Interviewer: The target is a predicted transcriptional regulator, or possibly one domain of it: MPDNKSLKPTESELEILQVLWDKGNATVREVHENLLTFKDVGYTTTLKLMQIMNEKGLVKRNDSFRTHIYKAAVNKEVTQKYMLNKFVSNLFGGSSSQLVMQALGDGKVTPEELDEIQSMLDQLKKKD

The starting design is a 75-residue minibinder: SLSPAGRAKAKRAARFALRILGRFKAKVREALAEVAEAEAEAGEETEEIREKRHDHRANLPFFDYHERKAYKILQ

Predicted structure:
């Protein structure tokens, strides 16, 4: 297993991972084109970062063709759960009820919103 | 494709999601401000300060991604 610091994606690395999770497989150009829809970034910067991510084990590069194809090497759900757990731990003291209370706010939840929340809770209780 | 009722429900869910994501981002901003204050008091970026900043920032791409999807539903 790599050490815990080698698998701790940076903000920019997570942006690339989300593109790869959505696409499955992608070239550097395809990733770069997607990133350009929401940030200003150079192609060479994206290329170098994806090469570094391959060295760190965050993505895997298929070298069988002249145009290299990348895929995420870390599982989306595991990674996002890990980040959410850290968010809850660091900012809400590990309390899921505090997370829910903060998400709902201290004010103006409409009766319709309360009914929707109750319906979702009822469905979760019956899901099994 | 969704029915008109299904589209209205999706838009209500998207607006609710945006309120929640906004509150989570505000919490991250508060935490980052505390890190900046600690850095100013220490007079340097310690390894502890760097790690805290990294941990707080790590969720922003996830929140931003879901905000973009919610805005797309509202269009």

Where do they meet?

Designer: The structures and binding changes here are all computed, not measured. The binder's first helix sets F24 against a hydrophobic patch of target F87, F92, L99 and A103, while its R12 and R19 pair with target E116 and E113. Its second helix lies across target K8, E11, L14, Q18, M83 and F87.

Interviewer: Binder P61, in the second helix, rests against target E11, L14 and E15. Does P61V improve predicted affinity?

Designer: Yes, predicted affinity improves greatly, and this design becomes the reference, the one later mutations build on. V61 keeps the contacts with E11 and L14, and binder F62 now reaches target M83. Proline lacks the backbone NH that a helix uses for hydrogen bonding, so valine probably steadies the helix while staying compact.

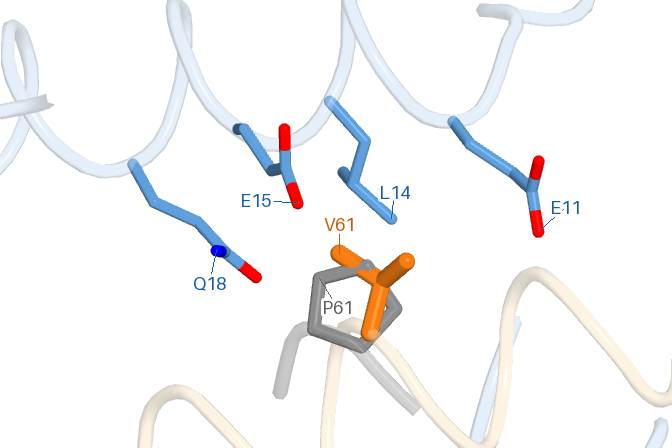
P61V, with the old side chain in gray, the new one in orange, and target E11, L14, E15 and Q18 in blue. These views use one predicted model apiece and draw its polar contacts as dashes; only those that persist from model to model count as bonds in the text.

Interviewer: Binder A13, in the first helix, has no steady target contact. True or false: A13R would favor binding in the model.

Designer: False; predicted binding is about the same, and the reference stays. R13 forms a salt bridge with target E116, but water may compete well for both charges, leaving little net gain.

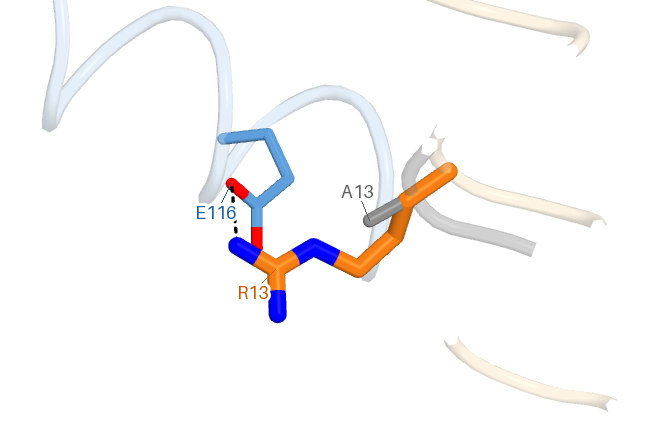
A13R beside target E116.

Interviewer: One turn along, binder F16 touches target L104, V109, E113 and I117. Is F16R predicted to hold on as well?

Designer: Yes, about as well, so the reference keeps F16. Arginine gives up the hydrophobic contacts and forms a salt bridge with E113. Either the changes offset each other or this position contributes little.

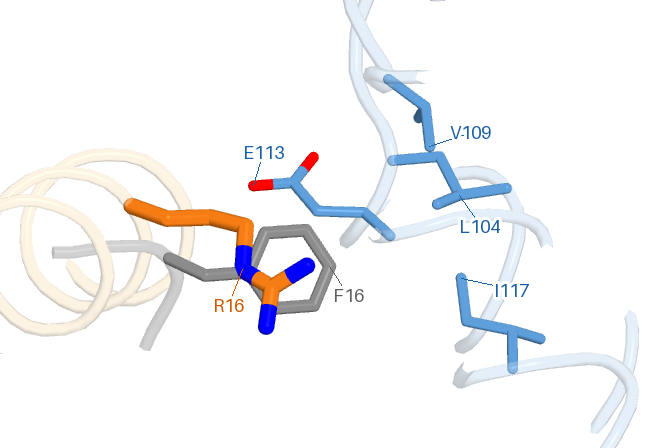
F16R with target L104, V109, E113 and I117.

Interviewer: Binder H56, in the second helix, only grazes target N90 and L91. Does H56L raise the expected affinity?

Designer: No, expected affinity is steady, and the mutation is set aside. Leucine settles against L91, and binder N59 hydrogen bonds to the backbone of target M83, but these additions apparently count for little.

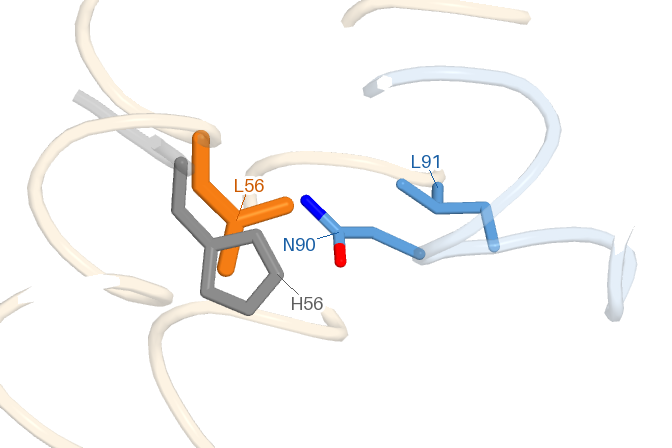
H56L next to target N90 and L91.

Interviewer: Nearby, binder A58 scarcely reaches target L14 and M83. True or false: A58L would favor binding over the reference.

Designer: True, predicted binding improves, and the reference becomes P61V+A58L. Leucine lies against target K8, E11 and L14, while binder F62 picks up target L84. The longer side chain probably fills space that alanine leaves open, meeting L14 and the carbon stems of the two charged residues.

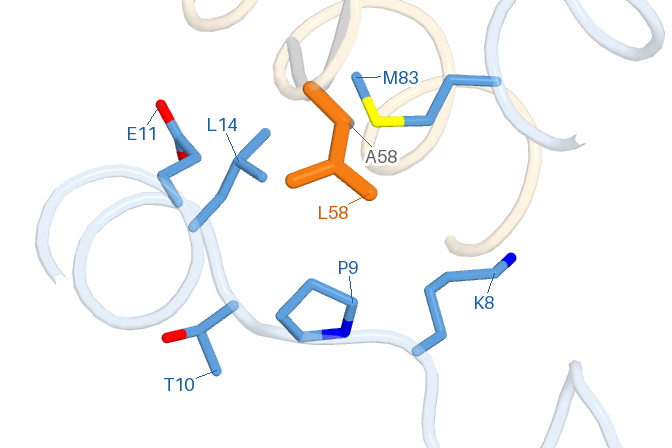
A58L among target K8, E11, L14 and M83.

Interviewer: Binder A13 still has no steady partner. On this reference, does the A13R design hold on as well as before?

Designer: Yes, it is predicted to hold about as well, so A13 stays. The salt bridge to target E116 appears again, and binder R12 touches target E112. As before, a new charge pair seems insufficient by itself.

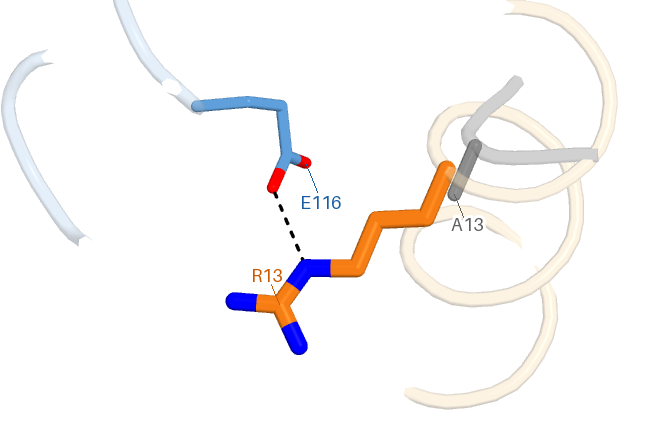
A13R and target E116 in the design carrying L58.

Interviewer: Binder F16 now contacts target L104, E113 and I117. Does F16H improve affinity?

Designer: No, computed affinity is steady, and the reference stands. The smaller, more polar ring keeps only E113. Losing L104 and I117 at no clear cost suggests that they supply little of the binding.

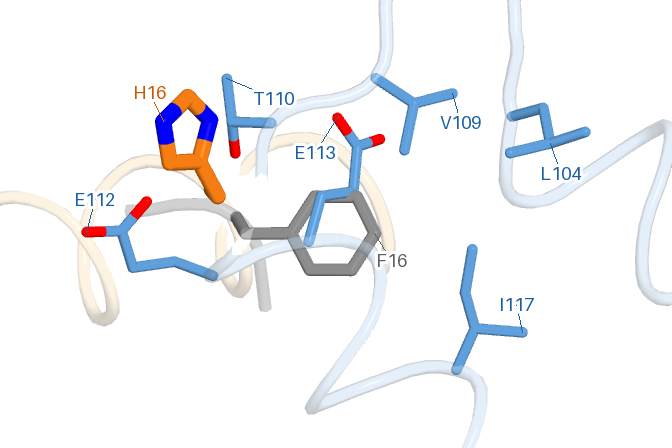
F16H near target L104, V109, E113 and I117.

Interviewer: True or false: F16L, replacing that same ring with an aliphatic side chain, would favor binding.

Designer: False; modelled binding is essentially unaffected, so F16 remains. Leucine retains target E113 and I117 but misses L104. This position does not appear to need an aromatic ring.

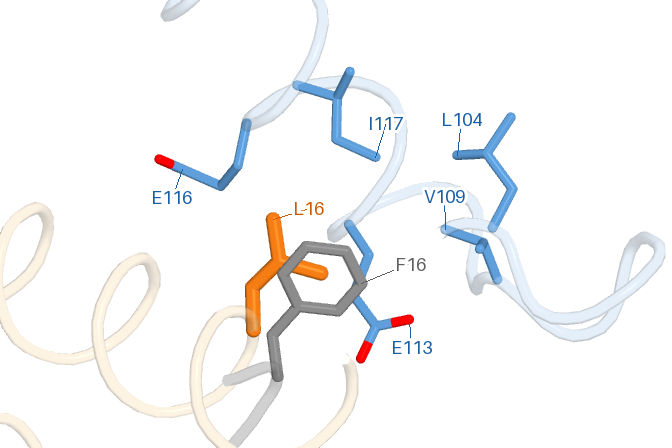
F16L with target L104, E113, E116 and I117.

Interviewer: In the first helix, binder R23 pairs with target D106 and hydrogen bonds to the backbone of A103, while binder V28 touches target F87. In the second, R57 meets target E11. Does R23W+V28F+R57N hold on as well as the reference?

Designer: No, it is predicted to hold far less well and is dropped. W23 spreads over target F92, L99, Q102, A103 and D106, F28 keeps F87, and N57 hydrogen bonds to E11. However, binder F24 loses target F87 and A103, and binder N59 also loses F87. The new rings may crowd out existing packing, though no single mutation can be blamed.

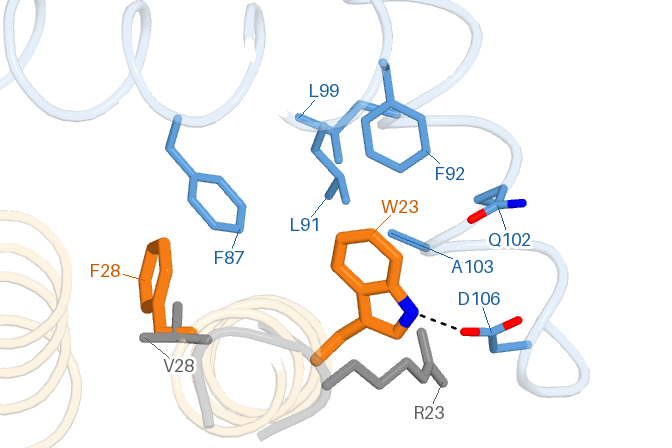
R23W and V28F against target F87, F92, L99, A103 and D106.

Interviewer: Binder H56 still only brushes target N90 and L91. Does H56F improve predicted affinity?

Designer: No, predicted affinity stays level, and H56 is kept. Phenylalanine contacts both residues, while binder F16 and F62 lose target L104 and L84, respectively. Since leucine is also neutral here, extra hydrophobic surface seems to offer little.

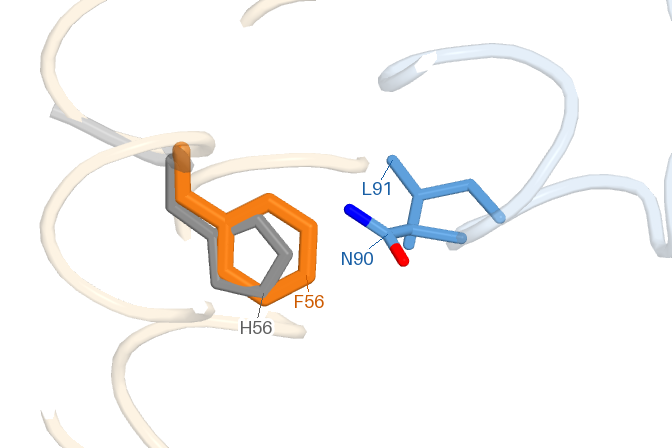
H56F alongside target N90 and L91.

Interviewer: Binder R23 has those polar links to target A103 and D106. True or false: R23M would favor binding.

Designer: False; predicted binding hardly moves, and the reference is unchanged. Methionine trades the links for packing against target Q102 and A103, and binder F24 loses its contact with A103. The salt bridge therefore looks dispensable.

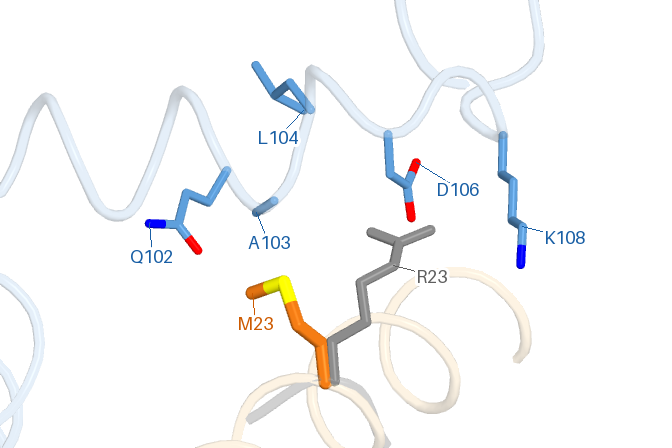
R23M near target Q102, A103 and D106.

Interviewer: Binder F24 sits against target F87, L99 and A103. Does the F24D design hold on as well as before?

Designer: No, its predicted hold is far weaker, so F24 stays. Aspartate makes only glancing contact with F87, and the binder adopts a different pose. A short, charged side chain probably cannot cover this hydrophobic patch, and burying it would mean stripping away its water.

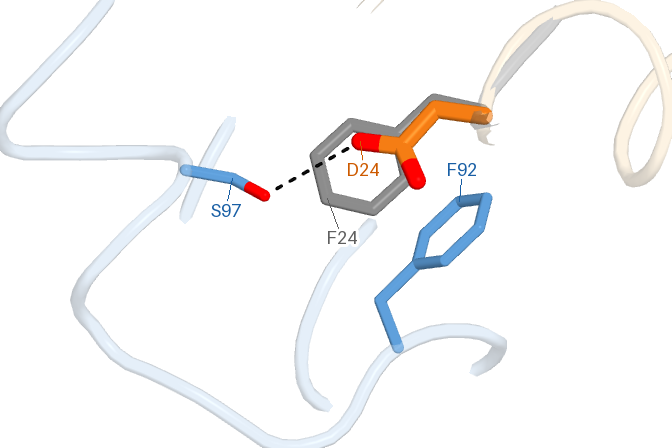
F24D with target F92 and S97, the old binder laid onto the new pose.

Interviewer: In the binder's second helix, R57 touches target E11, V61 touches target E11 and L14, and H66 skims target Q80. Does R57F+V61Y+H66D improve affinity?

Designer: No, predicted affinity drops sharply, and the design is discarded. The model cannot place this binder reliably, so there are no new contacts to explain the loss. Tyrosine may be too large for valine's space, but the other mutations could also be responsible.

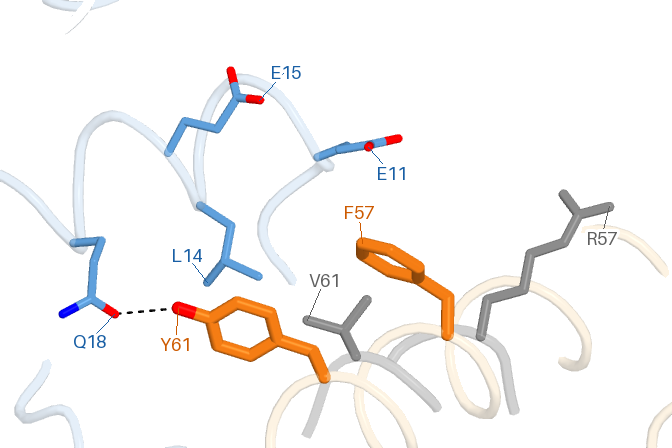
V61Y and R57F with target E11, L14, E15 and Q18.

Interviewer: Back at binder F16, against target L104, E113 and I117, true or false: F16I would favor binding.

Designer: False; computed binding is much the same, and F16 is retained. Isoleucine leaves those partners and touches target M120 instead. Arginine, histidine, leucine and isoleucine all give similar outcomes, which suggests a permissive position.

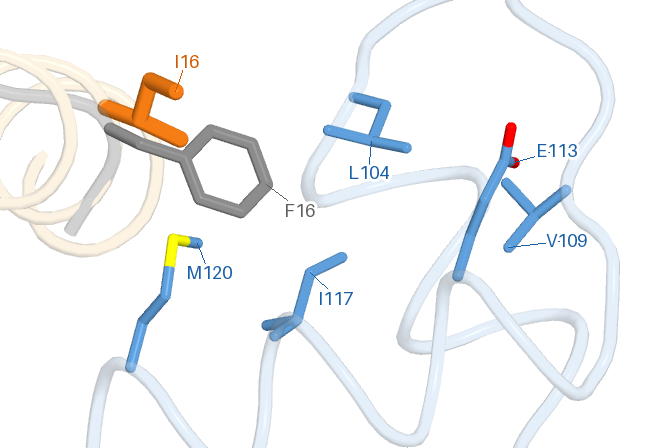
F16I among target L104, E113, I117 and M120.

Interviewer: Binder R23 engages target A103 and D106, binder F24 covers target F87, L99 and A103, and binder L58 meets target K8, E11 and L14. Does R23V+F24M+L58Q hold on as well?

Designer: No, it is predicted to hold less well and is not kept. V23 touches target L99, Q102 and A103, while M24 keeps F87 and L99. Q58 hydrogen bonds to the backbone of target P9 but loses leucine's packing. Reduced hydrophobic contact at 24 and 58 is a plausible cause, although the effects cannot be separated.

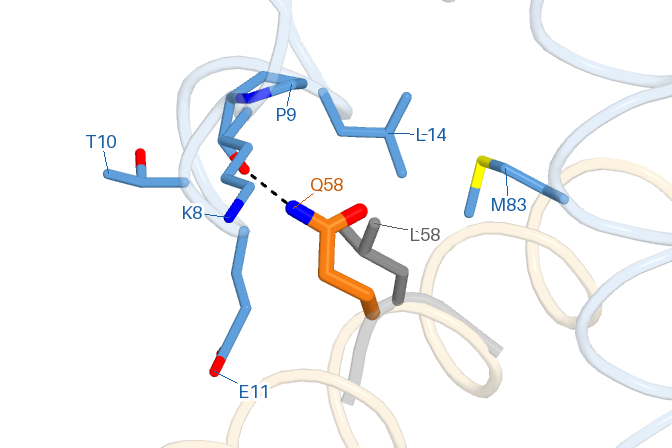
L58Q beside target K8, P9, E11 and L14.

Interviewer: In the binder's first helix, A13 lacks a steady partner and A31 touches target L91. In its second, F62 lies against target Q80, M83 and L84. Does A13R+A31G+F62M improve affinity?

Designer: Yes, predicted affinity improves, and all three mutations join the reference. R13 pairs with target E116, G31 nearly loses L91, and M62 keeps Q80 and M83. Binder D55 gains contact with target K86 and a hydrogen bond to N90, and binder F24 adds target Q102. A13R alone is neutral, so the gain presumably needs at least one of the others. Smaller or more flexible side chains may let the helices settle better.

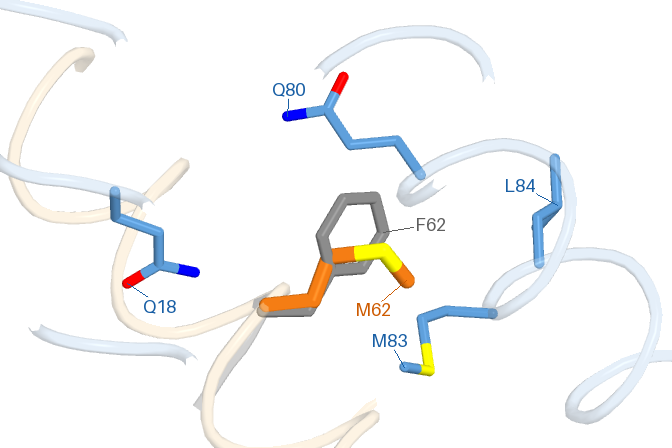
F62M with target Q18, Q80, M83 and L84.

Interviewer: Binder D55 now engages target K8, K86 and N90. Binder L58 and V61 share target E11 and L14, with L58 also reaching K8 and M83. True or false: D55Q+L58W+V61W would favor binding.

Designer: False; it is predicted to disfavor binding strongly, and the reference stands. No dependable pose emerges, so contacts cannot tell us why. Two tryptophans may overfill the space around target L14, and glutamine removes the charge that pairs with target K8.

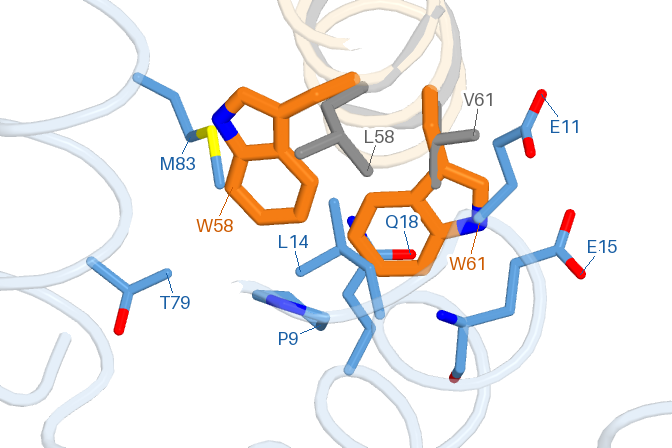
L58W and V61W, laid onto the earlier design's pose, with target E11, L14, Q18 and M83.

Interviewer: Which design comes out best overall?

Designer: A13R+A31G+A58L+P61V+F62M has a confidently modelled interface and is predicted to bind far better than the start: SLSPAGRAKAKRRARFALRILGRFKAKVREGLAEVAEAEAEAGEETEEIREKRHDHRLNLVMFDYHERKAYKILQ

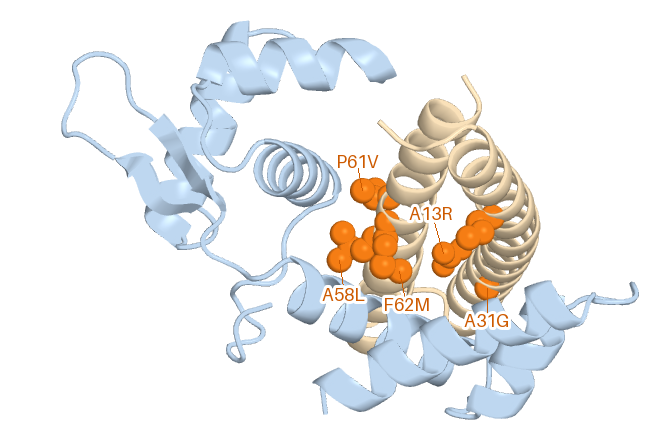
The whole final complex, with the target in pale blue, the binder in pale orange and side chains that differ from the start as orange spheres.

Interviewer: What does this target want from a binder?

Designer: The predictions favor well-fitted hydrophobic side chains in two places. Near target E11 and L14, they favor compact valine over proline at binder position 61, and leucine over alanine at 58. Against target F87, L99 and A103, they favor keeping the nonpolar ring of binder F24. Around these, the best design has M62 on target M83 and D55 making polar links to target K8 and N90, though neither is tested alone.

Binder positions 16 and 56 tolerate several side chains, 23 accepts methionine, and a salt bridge from 13 adds little by itself. The predictions argue against aspartate at 24 and, with the caution that these mutations come in combinations, against large rings at 58 and 61 or at 23 and 28 together.